# Minibinder against a Phaeobacter MarR-family regulator

The target is a putative MarR-family transcriptional regulator from Phaeobacter, or possibly one domain of it.

Target sequence: MNKLPEKADEMFCYAVYNASHAINQVYGPMLRPLGLTYPQYITLMLLWERDQQGVSELAAQLSLKTSTLTPLLKRLENMGFVRRMRGTDDERQVFVHLTDDGIALHAASREITSCLIEATGLELNALKQITDGLSRLTDNLKNAPKDRTAT

Starting binder: QSVDELPAEEFPEKVPEYNEFVATLEQALKEGKSKEEIGKIIAEEVKKAKPEVPLYAFAKLRKNEKIKQAFVEADRYLDEEEARRKKSGGGSQ

The predicted pose of the binder on its target:
Amino acid sequence: MNKLPEKADEMFCYAVYNASHAINQVYGPMLRPLGLTYPQYITLMLLWERDQQGVSELAAQLSLKTSTLTPLLKRLENMGFVRRMRGTDDERQVFVHLTDDGIALHAASREITSCLIEATGLELNALKQITDGLSRLTDNLKNAPKDRTAT
Amino acid sequence: QSVDELPAEEFPEKVPEYNEFVATLEQALKEGKSKEEIGKIIAEEVKKAKPEVPLYAFAKLRKNEKIKQAFVEADRYLDEEEARRKKSGGGSQ
Repeated sequence: MNKLPEKADEMFCYAVYNASHAINQVYGPMLRPLGLTYPQYITLMLLWERDQQGVSELAAQLSLKTSTLTPLLKRLENMGFVRRMRGTDDERQVFVHLTDDGIALHAASREITSCLIEATGLELNALKQITDGLSRLTDNLKNAPKDRTAT
Repeated sequence: QSVDELPAEEFPEKVPEYNEFVATLEQALKEGKSKEEIGKIIAEEVKKAKPEVPLYAFAKLRKNEKIKQAFVEADRYLDEEEARRKKSGGGSQ
């Protein structure tokens, strides 16, 4: 980029906004038959990769506060996909376990990721580069000073 | 809550394609097909790359233990098929 952008559609923040919206539009039809929201699906993806995670651990991975994640987990539990369980070593910790339905849902949802990837029309290496760039952007913004008016 | 309600054309139960696949699985249950046989039926639907169709059938029928196990069998079948293609894929397919 040889100069600062002059138009909204050249701004990276607008690009992120539009990409997120486009991704949600692809997920919407695929998740609607289950009544799942995108954040609920991403939470399940983390549990399918590694079951029995702590709520604080999941919240950190999702860039959510635990207060935001807890109602989401309650809805997943009410649907029968997960069960919240207190820890055996520290009962103040809550862990999230997949149910049999949650495990079966993983099998039933097999092609969701593949359909998203195909819909992008991008090669996996290009998607990896986008993922790496967005991860760096997110990490940098999380570490930015929160009170810019104090200077 | 009411702001998040879906339009009528987005209600899954009104999509004929979804209902047709549910009926296919219900008929297979009536015929006494095994979880492996139903799993192959599900796997064939998955190959159409329209995941909303088998997902709707899962949502409707998941109280049936054989159906839940059939989805697991379908996933296992597709994994084995993919693994076989990778072992022979150094050639052509």

All structures and effects on binding here are computed predictions, not measurements.

## Helix 5 and the target's R110

The first mutant combines Y18W and L78D. Binder Y18 has no steady contact with the target, while L78 rests against target R110. The binding outlook is strongly negative, and the starting binder remains the working design. No reliable pose emerges, and the two edits cannot be separated here.

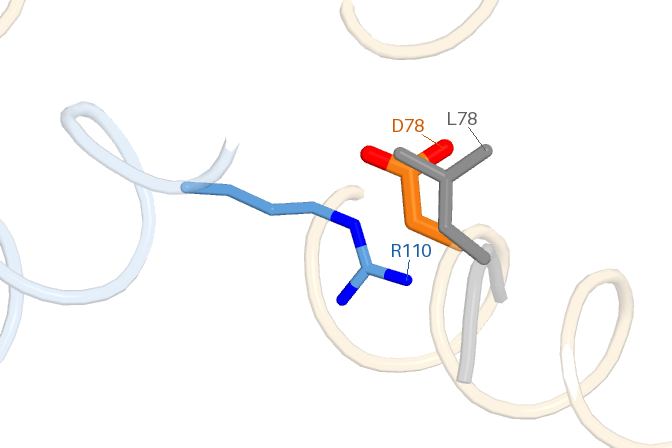
L78D beside target R110, overlaid on the earlier pose, with the old side chain gray, the new one orange and target residues blue. In every panel, a dashed line is a polar contact in that particular model; the discussion ignores those that don't recur across predictions.

K68H comes with D79Y. Binder K68 touches target A104 and forms a salt bridge with D101, and binder D79 forms one with R110. This variant is predicted to lose much of its affinity. H68 touches target D100 and hydrogen-bonds to D101, Y79 only grazes R110, and binder D75 loses a backbone hydrogen bond to R110. Giving up charge pairing at both sites may be the cost.

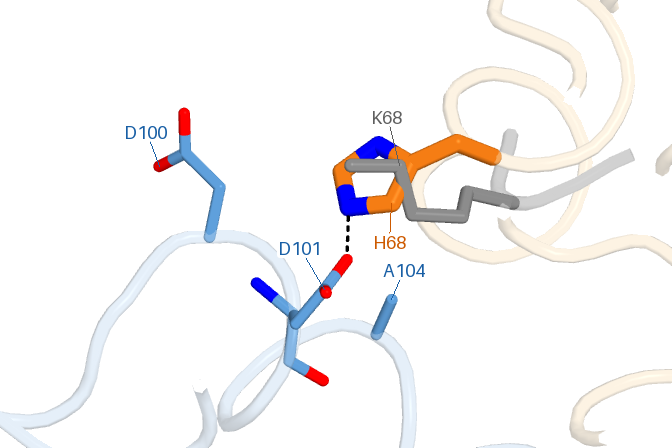
K68H with target D100, D101 and A104.

The next mutant carries D75N and D79E. Both aspartates form salt bridges with target R110, and D75 also has the backbone hydrogen bond and touches target A107. The model suggests lower affinity than before. E79 keeps its salt bridge, while N75 stays against A107 but offers R110 only a hydrogen bond. A neutral amide probably suits arginine less well than a carboxylate, though either edit could be responsible.

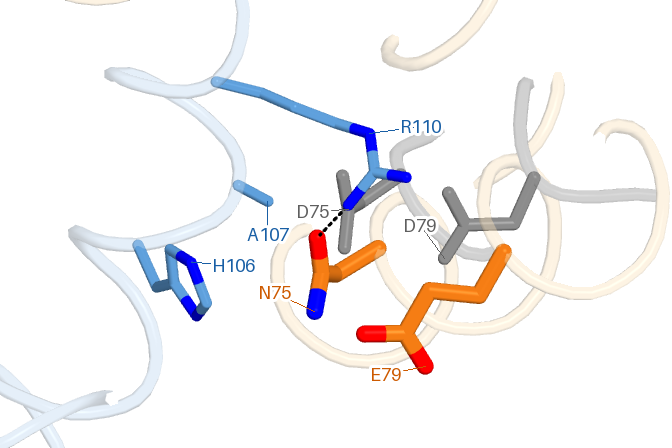
D75N and D79E with target H106, A107 and R110.

## Helix 4 and the flanking contacts

L6V is paired with R62M. Binder L6 has no steady target contact. R62 lies against target F81, hydrogen-bonds to the backbone of M79 and forms a salt bridge with D101. If tested, this mutant should fall far behind the working design. It cannot be placed confidently on the target. Methionine cannot reproduce arginine's polar interactions, which makes R62M the likelier cause, but L6V may contribute.

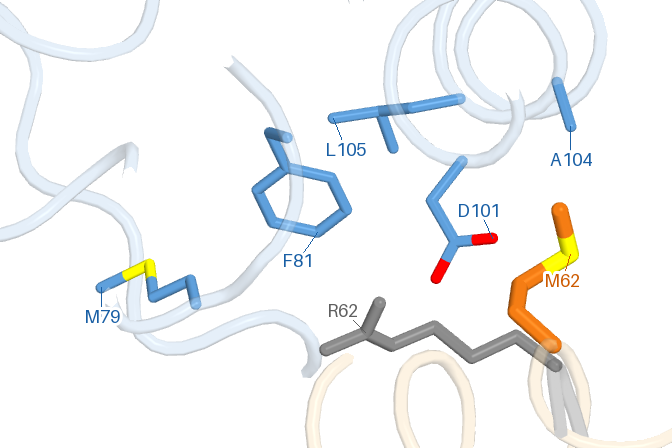
R62M overlaid on the earlier pose, near target M79, F81 and D101.

P51A replaces a helix 4 proline that sits against target M30, I112 and C115. The outlook for binding is very poor. A51 touches only target E111, and binder P12 loses contact with target P33. The proline ring probably fills this nonpolar patch better than a methyl group, and may also set the local backbone shape.

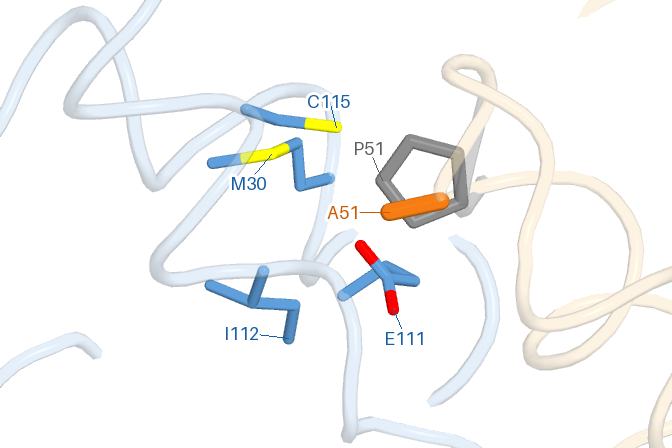
P51A with target M30, E111, I112 and C115.

L78D now appears alone, replacing the leucine against target R110. The variant suffers a large predicted loss of affinity. Again there is no reliable pose, so this edit is enough to explain the first mutant's result. Although aspartate could pair with arginine, R110 already has acidic partners, and leucine may serve better by covering its aliphatic stem or stabilizing the helix.

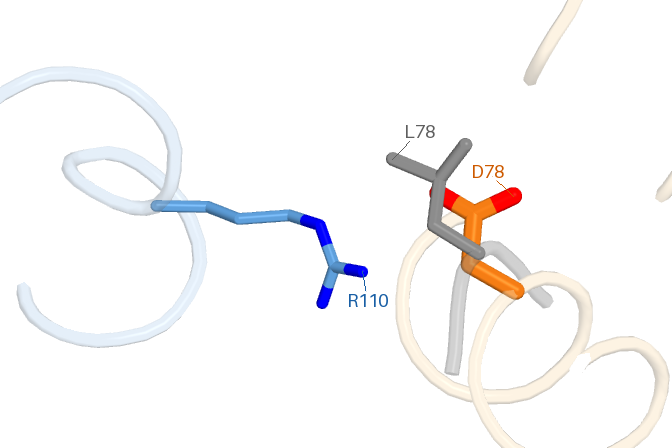
L78D alone, overlaid on the earlier pose beside target R110.

L55M changes a binder residue nestled among target L34, A108, S109 and I112. The model puts affinity far lower than before and finds no convincing pose. Methionine is also hydrophobic, so the site seems to depend on leucine's compact, branched shape.

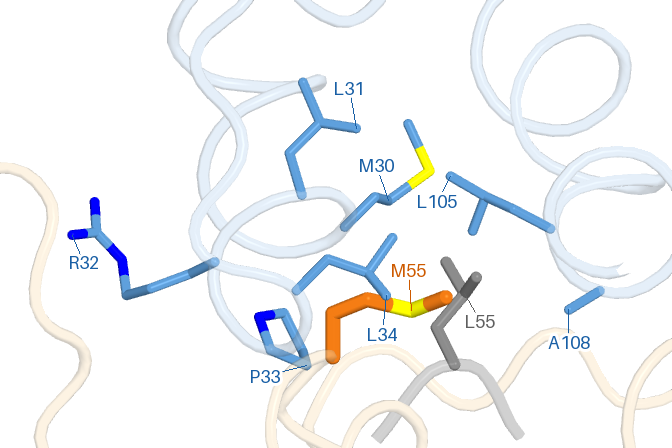
L55M overlaid on the earlier pose, near target M30, P33, L34 and A108.

E17Q is combined with D79E. Binder E17 has no steady target contact, and D79 pairs with target R110. In a test, this mutant is expected to trail the working design by a wide margin. Q17 stays clear of the target and E79 hardly reaches R110, while binder P12 and A59 lose their contacts with target P33 and L34. Since E79 holds the salt bridge in the D75N mutant, its length alone is an incomplete explanation.

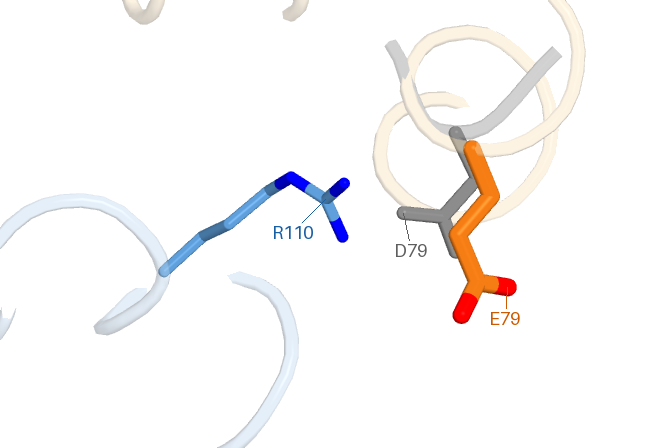
D79E with target R110.

## The binder's periphery and the target's P33

K14L and G91P change binder helix 2 and a loop near the C-terminus, at positions without steady target contacts. The binding outlook is positive, and both edits enter the working design. Neither new residue engages the target. Elsewhere, binder Q69 gains a hydrogen bond to target D100, V72 reaches I103, and L55 trades L34 for M30, while binder P12 and V46 lose contacts. The effect seems indirect and cannot be assigned to either edit.

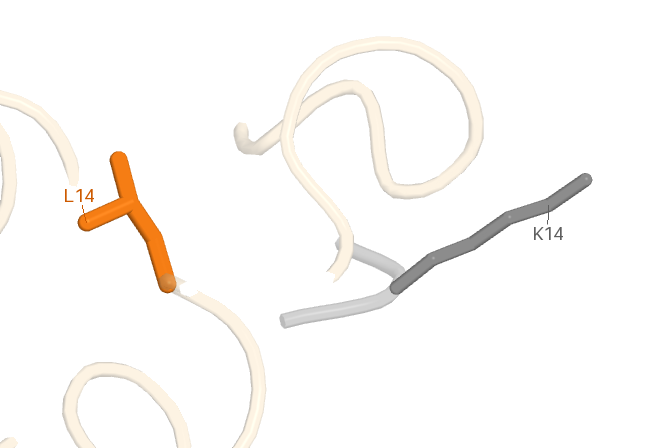
K14L, with the old binder overlaid on the new pose and no target residue close enough to draw.

Y56W enlarges the binder tyrosine that lies against target P33. This variant is predicted to lose affinity heavily. It has no dependable pose, possibly because the larger indole does not fit beside that proline.

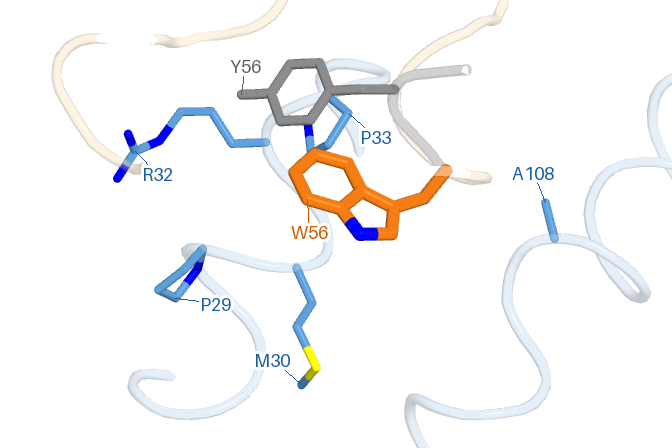
Y56W overlaid on the earlier pose, near target P29, M30, R32 and P33.

The next mutant has Y56Q and K68T. Binder Y56 touches target P33, and K68 now touches D100 and D101, with a salt bridge to the latter. The model leaves affinity about where it was, and the edits are not kept. Q56 and T68 touch the same target residues, but the salt bridge is gone. Neither the aromatic ring nor the charge looks essential, although the edits could offset each other.

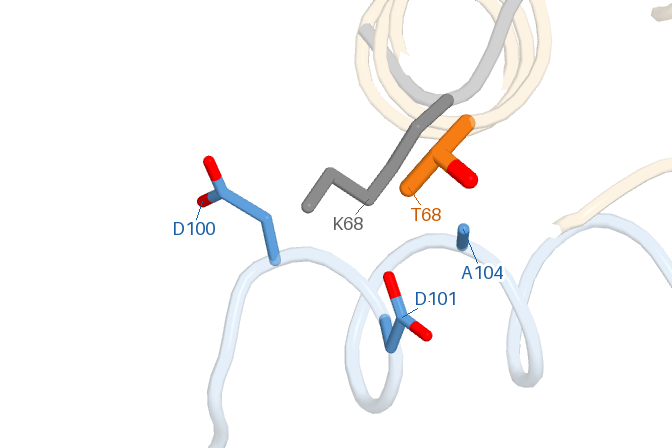
K68T with target D100, D101 and A104.

F11S replaces a binder loop residue that just brushes target R32. If tested, it should come out behind the working design. S11 has no steady contact and the pose shifts. Binder E10 loses its salt bridge to target R32, and E52 and L55 leave M30, though V46, L55 and K68 regain earlier contacts. The phenylalanine may help position this end of the binder.

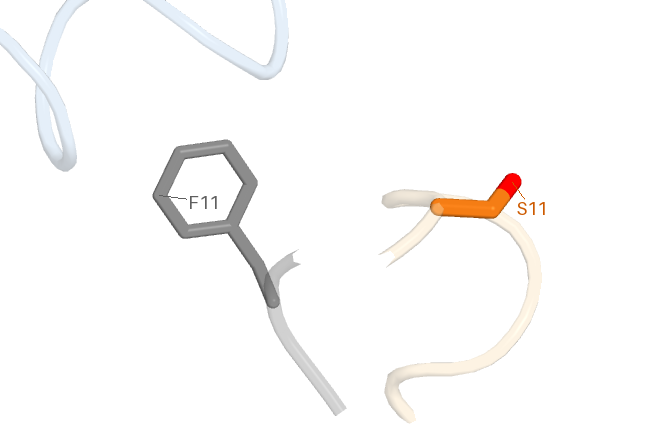
F11S, with the old binder overlaid on the new pose and no target residue near enough to show.

## The central patch and the target's D100 and D101

L55K replaces the leucine that now touches target M30, P33, A108, S109 and I112. The binding outlook is sharply negative. No trustworthy pose is found. Lysine would bring a charge into a mostly nonpolar site and, like methionine, it lacks leucine's branching.

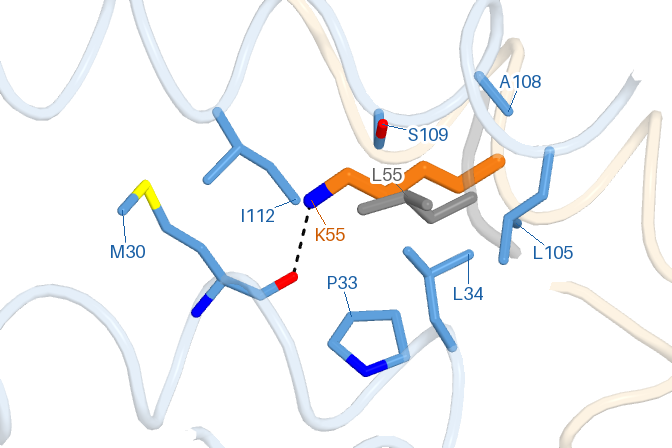
L55K with target M30, P33, A108, S109 and I112.

K68Y removes the binder lysine that touches target D100 and pairs with D101. The variant loses predicted affinity. Y68 touches only D100. Threonine is tolerated here alongside Y56Q, so the lost salt bridge may be only part of the reason, and a bulky ring may sit poorly by these aspartates.

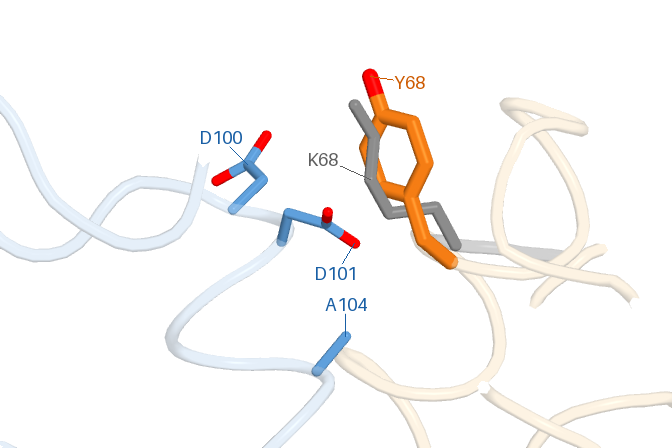
K68Y with target D100, D101 and A104.

## The binder's termini and helix 2

P7M changes a helix 1 proline with no steady target contact. The model suggests higher affinity than before, and the edit joins the working design. M7 makes no steady contact either, but binder Q1 now hydrogen-bonds to target R32, L6 rests on R32, and V3 touches P33. Binder P51 loses contact with target M30. Removing proline may let helix 1 settle against the target.

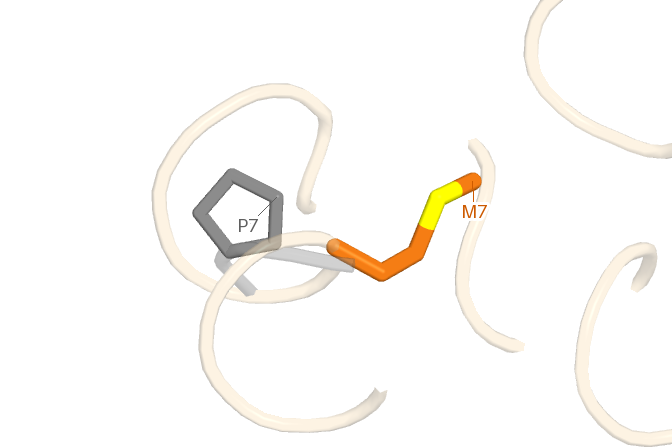
P7M, with the old binder overlaid on the new pose and no target residue within drawing range.

L14K and P91G restore the starting residues at two binder positions that lack steady target contacts. In a test, this mutant should be about level with the working design, which stays unchanged. The restored residues remain off the target, and binder E52 and Y56 lose contact with target M30. With M7 present, the earlier pair of edits appears to add little.

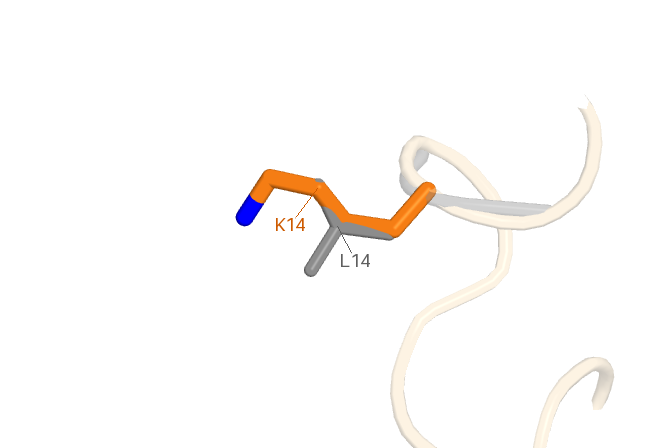
L14K, with no target residue close enough to draw.

## The resulting complex

The best design carries P7M, K14L and G91P. It has a confidently modelled interface and is predicted to bind far better than the starting binder.

Final binder: QSVDELMAEEFPELVPEYNEFVATLEQALKEGKSKEEIGKIIAEEVKKAKPEVPLYAFAKLRKNEKIKQAFVEADRYLDEEEARRKKSGGPSQ

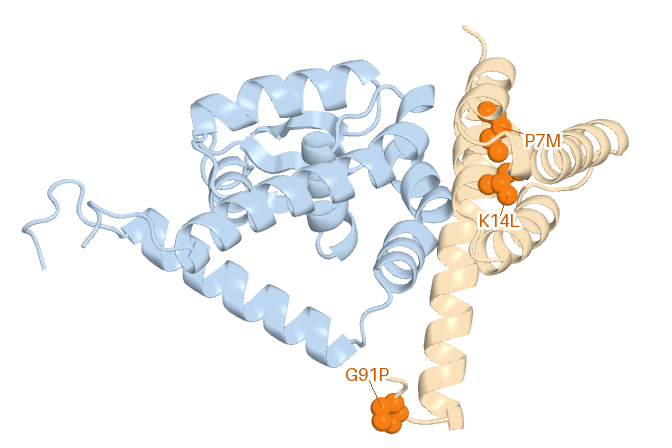
The whole final complex, with the target pale blue, the binder pale orange and side chains that differ from the start as orange spheres.

## What the target wants from a binder

The predictions favor closely fitting nonpolar side chains on binder helix 4: proline at 51 against target I112 and C115, and leucine at 55 against A108, S109 and I112. Binder F58 and F71, which are never varied, extend this contact over target A104 and A108. Position 56 accepts tyrosine, or glutamine alongside K68T.

Around this core, the predictions favor keeping binder D75, D79 and L78 at target R110, and R62 at target M79, F81 and D101, though only L78 is tested alone. Position 68 takes lysine, or threonine alongside Y56Q. Keeping F11 and placing methionine at 7 appear to help the binder's N-terminal region meet target R32 and P33.

They disfavor alanine at 51, methionine or lysine at 55, tryptophan at 56, tyrosine at 68, aspartate at 78 and serine at 11. Every predicted gain comes from positions with no steady target contact, so the predictions favor preserving the core and adjusting the scaffold around it.